The target is nuclear transport factor 2 from Pelagomonadales, or possibly one domain of it.

Target sequence: MSADEVAKAFIPHYYNLFDTNREGLVSLFRETSSLTFEGDGPKTGVAQIMEKLRGLPPARDGATRKLTIECQPSVSQNAILVFCTGQIMARRAASALGFYSEVFQLVASAPGQYYLNNVMFRFNYA

Starting binder sequence: MTEKELKKLFAKALKKYGLGENAEEYDEDSDDLSPYKIDKSHEEFEKAVRNVAKEYAEENPDDEDLYDTRWEIYFFGQYIYRKYSILAQ

Co-folded model of the target and the binder:
Amino acid sequence: MSADEVAKAFIPHYYNLFDTNREGLVSLFRETSSLTFEGDGPKTGVAQIMEKLRGLPPARDGATRKLTIECQPSVSQNAILVFCTGQIMARRAASALGFYSEVFQLVASAPGQYYLNNVMFRFNYA
Amino acid sequence: MTEKELKKLFAKALKKYGLGENAEEYDEDSDDLSPYKIDKSHEEFEKAVRNVAKEYAEENPDDEDLYDTRWEIYFFGQYIYRKYSILAQ
């Protein structure tokens, strides 16, 4: 499975968990993981990362995102650098609630199994 | 919500939560935040943003788009912090 195929499967799964079962994200992080959300970070380790994610707005049914996903091999054969741009779509209008960029480093823990070693998220403003 | 409505919401929040150097003097009905200086950490400000979203939901229980509005408030709050925080400059 190519890096592109891995990223294009993993990132939608990540957002689905974030939006519908946020506590499930705990399995995607390790004690070595770091996450920065806007100017708040880095949070390190599972406990700090999950505390941050819990503080973000609640998931809603039918959350919709428009995504672009680009990736490169990272510093090793078992790591993937992913750059994502997204729009969080309004439920009842054909418009975006917000725009963002997010960077992920995926690391293989076993063939076909990845965890998030690094995440950086920022909102994009006009 | 319109940008003007969001600015007014955050003007009230800045006063209520004491988030700036002149928060006690701030006109909570203002839609202009440009003279206001936020002197709290991002973490402390974000807690206030979460309270703003919660209070809006409590005051507007019949709003069919409430979850979308919670995200709009959070999104705008991060903008406000980035633009007006003396710690982020």

All the structures and binding outcomes here come from computation, not measurement.

## Design 1: positions 42 and 70

Basically, glutamine in place of the binder's His42 and leucine in place of its Arg70 leave predicted binding about where it was. Gln42, in helix 2, keeps histidine's contact with the target's Asp40 and adds Gly39. Leu70, in helix 3, rests on the target's Pro57 instead of Pro58. The starting design remains the current lead.

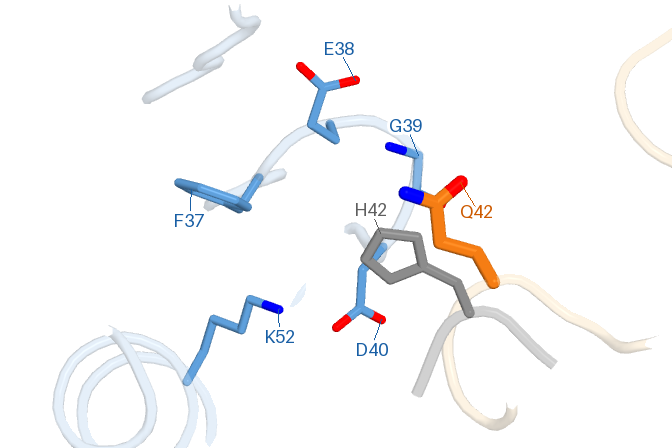
Glutamine in place of His42 near the target's Gly39 and Asp40, with the old side chain gray, the new one orange and target residues blue. These views use one predicted model apiece and draw its polar contacts as dashes; the description keeps to bonds found in a majority of the models.

## Design 2: positions 58 and 70

When you put lysine in place of Glu58 and leucine in place of Arg70, predicted affinity holds. The binder's position 58, in helix 2, has no lasting target contact with either charge. Leu70 lies against the target's Pro58 as arginine did, suggesting that this contact needs no charge. Neither change is kept.

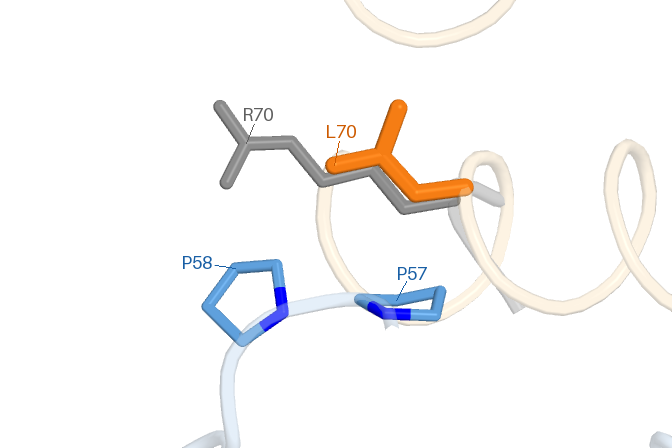
Leucine in place of Arg70, beside the target's Pro57 and Pro58.

## Design 3: positions 70 and 79

With leucine in place of both Arg70 and Tyr79, the binder is expected to bind about as tightly. Leu70 only grazes the target's Pro57. Leu79, in helix 3, still leans on the target's Tyr125, though a backbone hydrogen bond to it disappears. An aromatic ring seems optional here. The current lead stays.

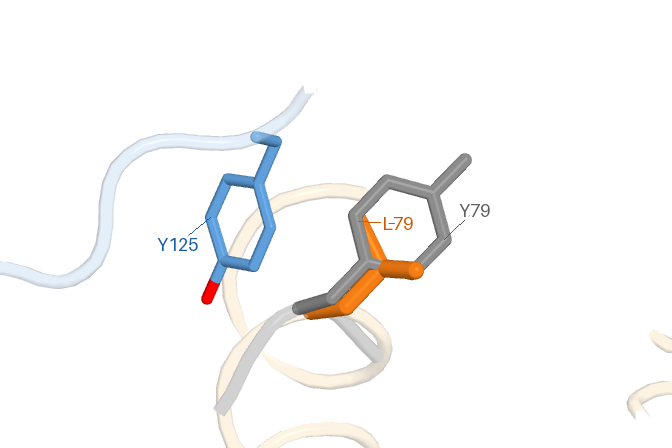
Leucine in place of Tyr79, beside the target's Tyr125.

## Design 4: positions 68 and 70

The mutant with isoleucine in place of Asp68 and valine in place of Arg70 should, by prediction, bind less avidly than the current lead. No reliable bound structure emerges. Asp68, in helix 3, had a salt bridge to the target's Arg60 and a hydrogen bond to its Arg91 backbone. Isoleucine's side chain can make neither, a plausible cause, though valine may contribute. Both are dropped.

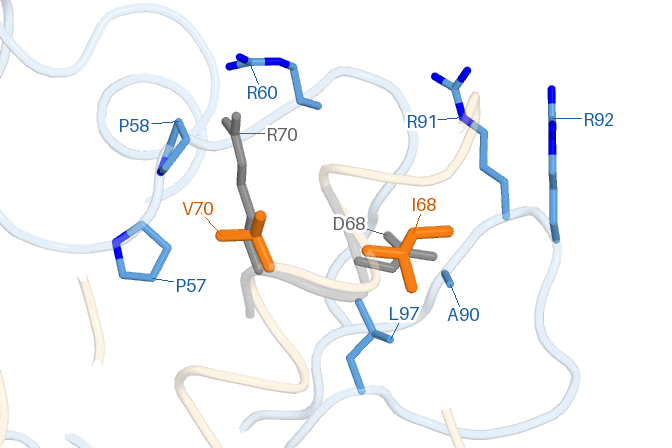
Isoleucine in place of Asp68 and valine in place of Arg70, near the target's Pro58, Arg60 and Arg91.

## Design 5: positions 64 and 75

One would expect the variant with arginine in place of Glu64 and isoleucine in place of Phe75 to bind more tightly than the current lead. Ile75, in helix 3, keeps contact with the target's Phe123 and Tyr125 and trades Gly98 for Met89 and Leu97, greasy partners suited to a branched hydrocarbon. Loop position 64 loses its salt bridge to the target's Arg92, but the binder's Asp68 gains one. Either change could be responsible, and both enter the new lead.

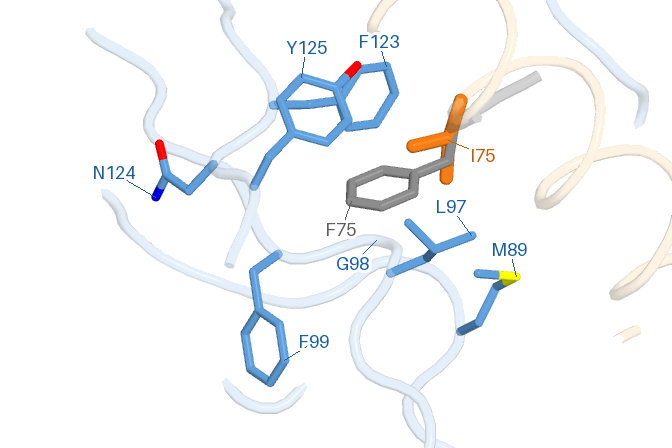
Isoleucine in place of Phe75, among the target's Met89, Leu97, Phe123 and Tyr125.

## Design 6: positions 71 and 72

With leucine in place of Trp71 and aspartate in place of Glu72, the modelled association seems to deteriorate. Trp71, in helix 3, spanned the target's Phe18, Pro57, Ile88 and Met89 and hydrogen-bonded to its Pro58 backbone. Leucine reaches only Pro57. Asp72 loses the target's Met89 but keeps Leu97 and a salt bridge to Arg92, so the missing ring is the likelier cause. The current lead stands.

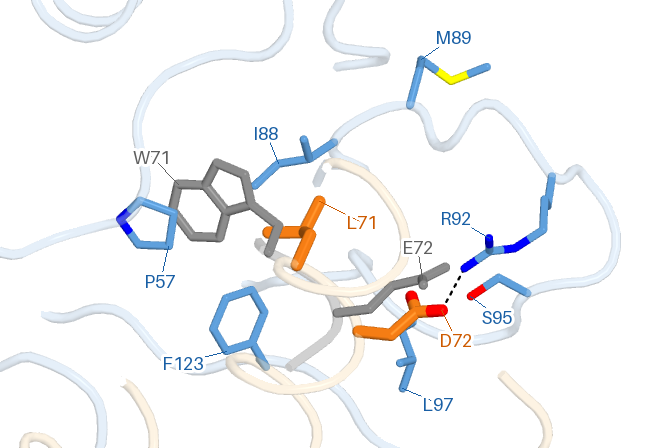
Leucine in place of Trp71 and aspartate in place of Glu72, near the target's Pro57, Ile88, Arg92 and Leu97.

## Design 7: positions 42 and 75

Basically, phenylalanine in place of His42 and leucine in place of Ile75 push predicted binding sharply downward. The complex is too uncertain to read. Phenylalanine may suit the target's charged Asp40 poorly, or leucine's different branching may fit badly between its Leu97 and Phe123. This design cannot separate the two, and neither is kept.

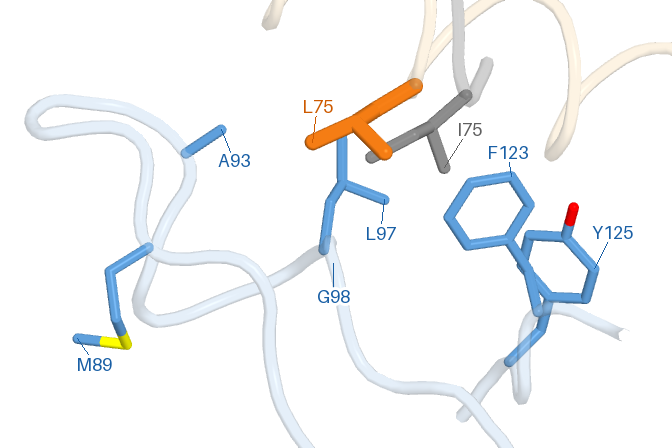
Leucine in place of Ile75, near the target's Met89, Leu97, Phe123 and Tyr125.

## Design 8: position 82

When you put leucine in place of Arg82, predicted affinity falls steeply, leaving no dependable binding arrangement. Despite the like charge of the target's nearby Arg122, this helix 3 arginine formed a salt bridge with the target's Glu38, hydrogen-bonded to its Phe123 backbone and lay against its Tyr125. Leucine offers neither charge nor a side-chain hydrogen bond, which probably explains the loss. Arg82 stays.

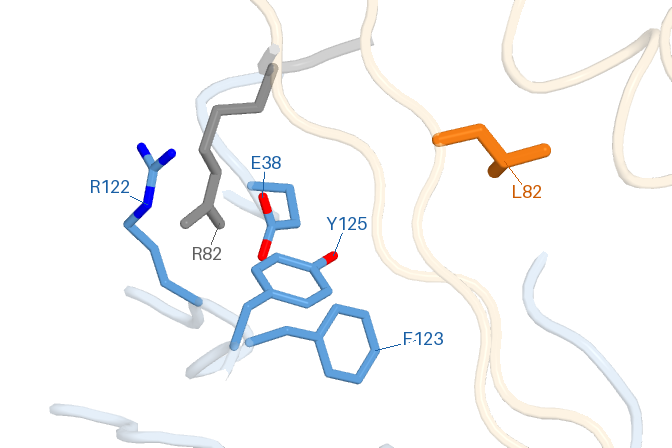
Leucine in place of Arg82, laid onto the earlier design's pose near the target's Glu38, Arg122, Phe123 and Tyr125.

## Design 9: position 46

With aspartate in place of Glu46, the binder is expected to bind more tightly. Both acids, in helix 2, form a salt bridge with the target's Lys52 and sit near its negative Asp40, so these contacts don't explain the gain. The shorter chain may let the binder settle differently: its His42 now meets the target's Glu38, and its Asp68 moves from Arg92 back to Arg91 and Leu97. This becomes the current lead.

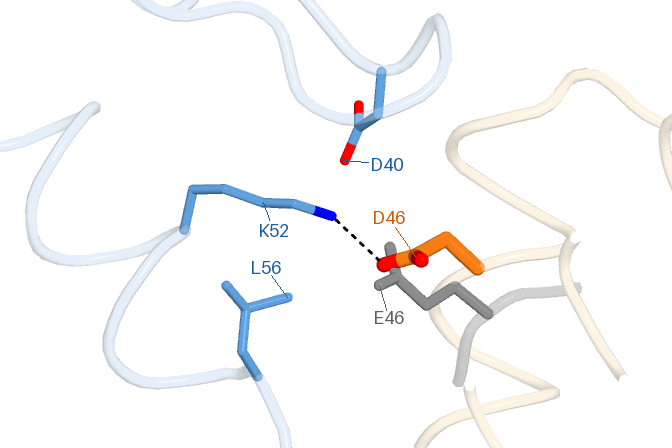
Aspartate in place of Glu46, near the target's Asp40 and Lys52.

## Design 10: positions 65 and 82

The mutant with glutamate in place of Asp65 and leucine in place of Arg82 is predicted to bind far less avidly than the current lead. It has no trustworthy bound structure. Glutamate preserves the charge that paired loop residue Asp65 with the target's Arg92. Since Leu82 alone gave a similarly large drop, we learn little about position 65. Both are discarded.

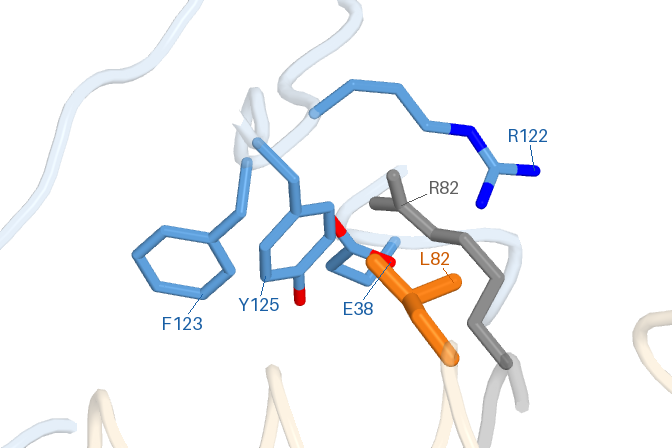
Leucine in place of Arg82, near the target's Glu38, Phe123 and Tyr125.

## Design 11: positions 43 and 70

One would expect the variant with asparagine in place of Glu43 and valine in place of Arg70 to bind more weakly than the current lead. Asn43, in helix 2, removes a like-charge pairing with the target's Asp40 but hardly reaches it. Val70 contacts the target's Pro57 instead of Pro58. Both valine designs have lost ground, perhaps because valine suits helices less than leucine or arginine, but neither isolates it. The current lead is unchanged.

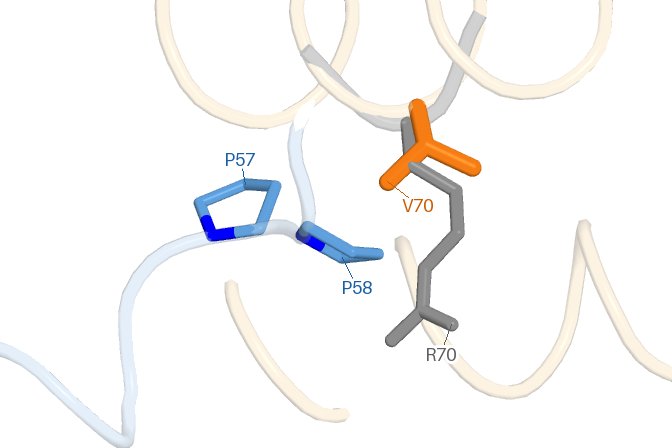
Valine in place of Arg70, beside the target's Pro57 and Pro58.

## Design 12: position 68

With asparagine in place of Asp68, the computed association seems to weaken. The salt bridge to the target's Arg60 and the hydrogen bond to its Arg91 backbone vanish, and Asn68 simply rests against Arg92. Asparagine is nearly aspartate's shape, so charge probably matters among these arginines, which also fits the earlier isoleucine result. Asp68 is retained.

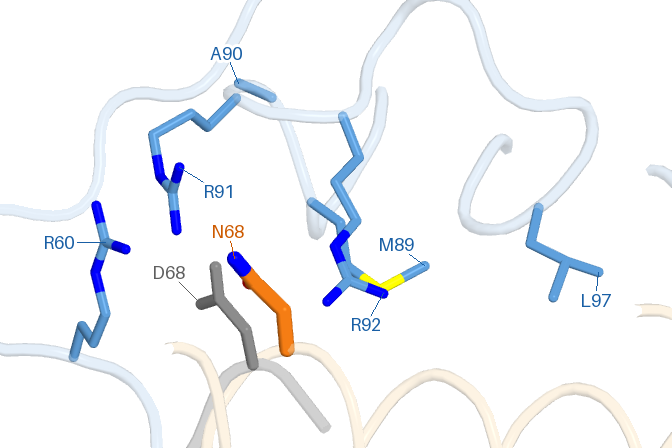
Asparagine in place of Asp68, near the target's Arg60, Arg91 and Arg92.

## Design 13: positions 65 and 74

Basically, arginine in place of both Asp65 and Tyr74 sends predicted binding far downward, with no convincing complex. Position 65 turns positive where it had paired with the target's Arg92. Position 74, in helix 3, puts a charge where a ring sat among the target's hydrophobic Phe37, Leu56, Pro57 and Phe123. Either could be costly, and neither goes forward.

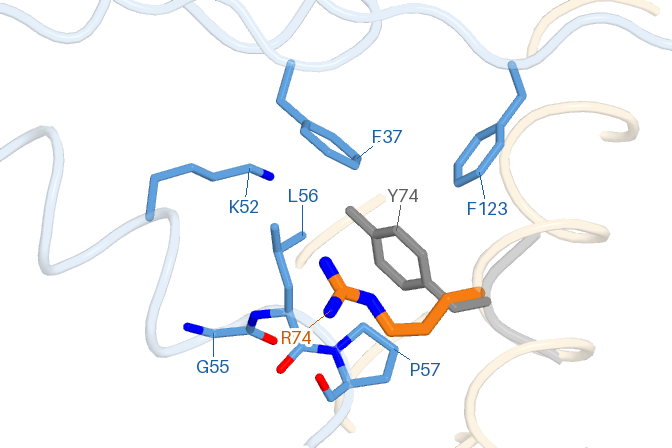
Arginine in place of Tyr74, laid onto the earlier design's pose among the target's Phe37, Leu56, Pro57 and Phe123.

## Design 14: position 42

When you put arginine in place of His42, predicted affinity falls. Histidine lay against the target's Glu38, whereas arginine hydrogen-bonds to that residue's backbone and touches Asp40, forming no salt bridge. Farther away, the binder's Asp68 loses its hold on the target's Arg91 backbone and Leu97, so the longer chain may shift the fit. His42 stays.

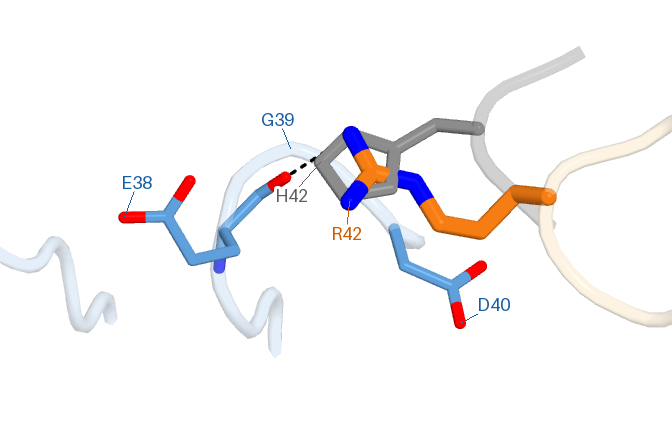
Arginine in place of His42, near the target's Glu38, Gly39 and Asp40.

## Design 15: positions 67 and 74

With glutamine in place of Tyr67 and phenylalanine in place of Tyr74, the binder is expected to bind more tightly. In helix 3, Tyr67 lay on the target's Pro58 and Arg60. Gln67 contacts its Arg60, Asp61 and Arg91, hydrogen-bonding to both the side chain and backbone of Asp61. Phe74 keeps tyrosine's four hydrophobic partners while shedding a hydroxyl. Either could help, and together they make the new lead.

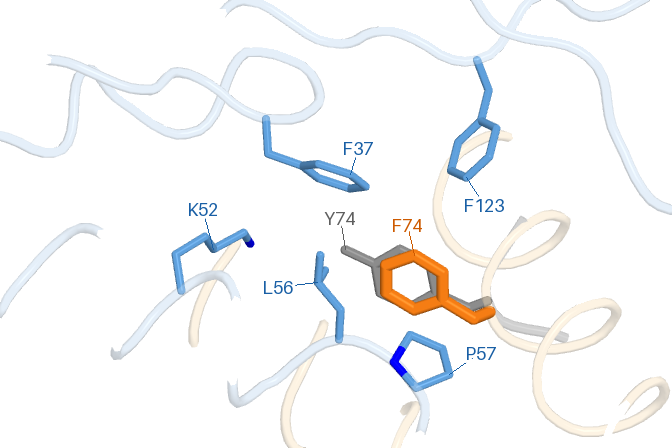
Phenylalanine in place of Tyr74, among the target's Phe37, Leu56, Pro57 and Phe123.

## Design 16: positions 26 and 86

The mutant with phenylalanine in place of Tyr26 and lysine in place of Ile86 should, by prediction, bind much less avidly than the current lead. Neither loop position holds a target contact, before or after. The binder's Gln67 does lose its hydrogen bond to the target's Asp61 side chain, but the contacts don't explain so large a drop. The binder's own fold may be disturbed. Both are left behind.

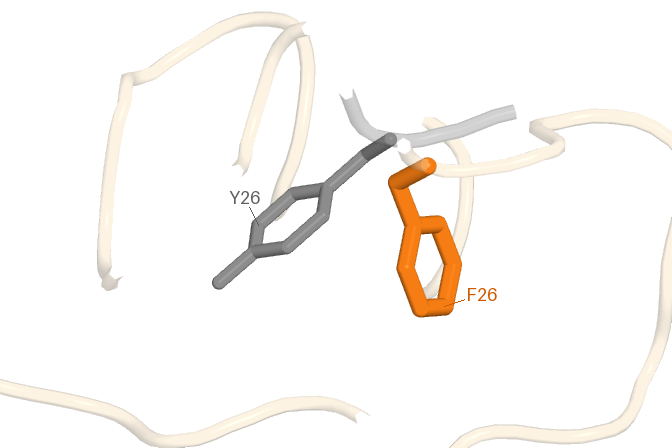
Phenylalanine in place of Tyr26, with no target residue close enough to draw.

## Design 17: positions 65 and 82

One would expect the variant with serine in place of Asp65 and aspartate in place of Arg82 to bind far more weakly than the current lead. No reliable complex is found. Serine cannot replace Asp65's salt bridges to the target's Arg91 and Arg92, and Asp82 would face the like charge of its Glu38. Their shares are unknown, and neither is kept.

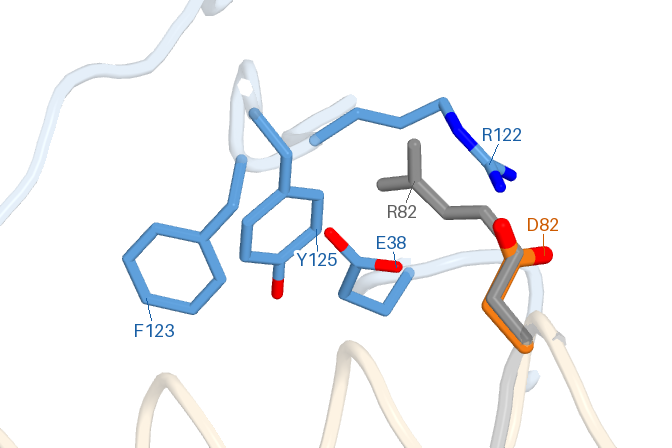
Aspartate in place of Arg82, laid onto the earlier design's pose near the target's Glu38, Arg122 and Phe123.

## What this target wants

Design 15 is the overall best, with a confidently modelled interface and predicted binding far better than at the start. It carries Asp46, Arg64, Gln67, Phe74 and Ile75.

Final sequence: MTEKELKKLFAKALKKYGLGENAEEYDEDSDDLSPYKIDKSHEEFDKAVRNVAKEYAEENPDDRDLQDTRWEIFIFGQYIYRKYSILAQ

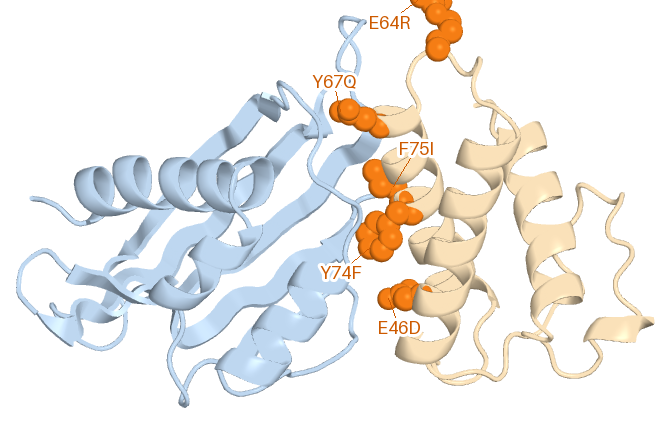
The final complex, with the target pale blue, the binder pale orange and side chains that differ from the start as orange spheres.

The predictions favor a hydrophobic face on the binder's helix 3: large Trp71 against the target's Phe18, Pro57 and Ile88, Phe74 against its Phe37, Leu56 and Phe123, and Ile75 against its Leu97 and Phe123. Leucine appears tolerated at binder positions 70 and 79.

Around that face, they favor matched charges and hydrogen bonds. The binder's Asp65 and Asp68 meet the target's arginine-rich loops, Gln67 meets its Asp61, Arg82 its Glu38, and Asp46 its Lys52. Single changes give the clearest guidance: keep the charges at 68 and 82, prefer aspartate to glutamate at 46, and avoid arginine at 42. Paired changes argue more tentatively against shrinking Trp71, placing a charge at 74, using valine at 70 or leucine at 75, and assuming that loop residues without target contacts are free to vary.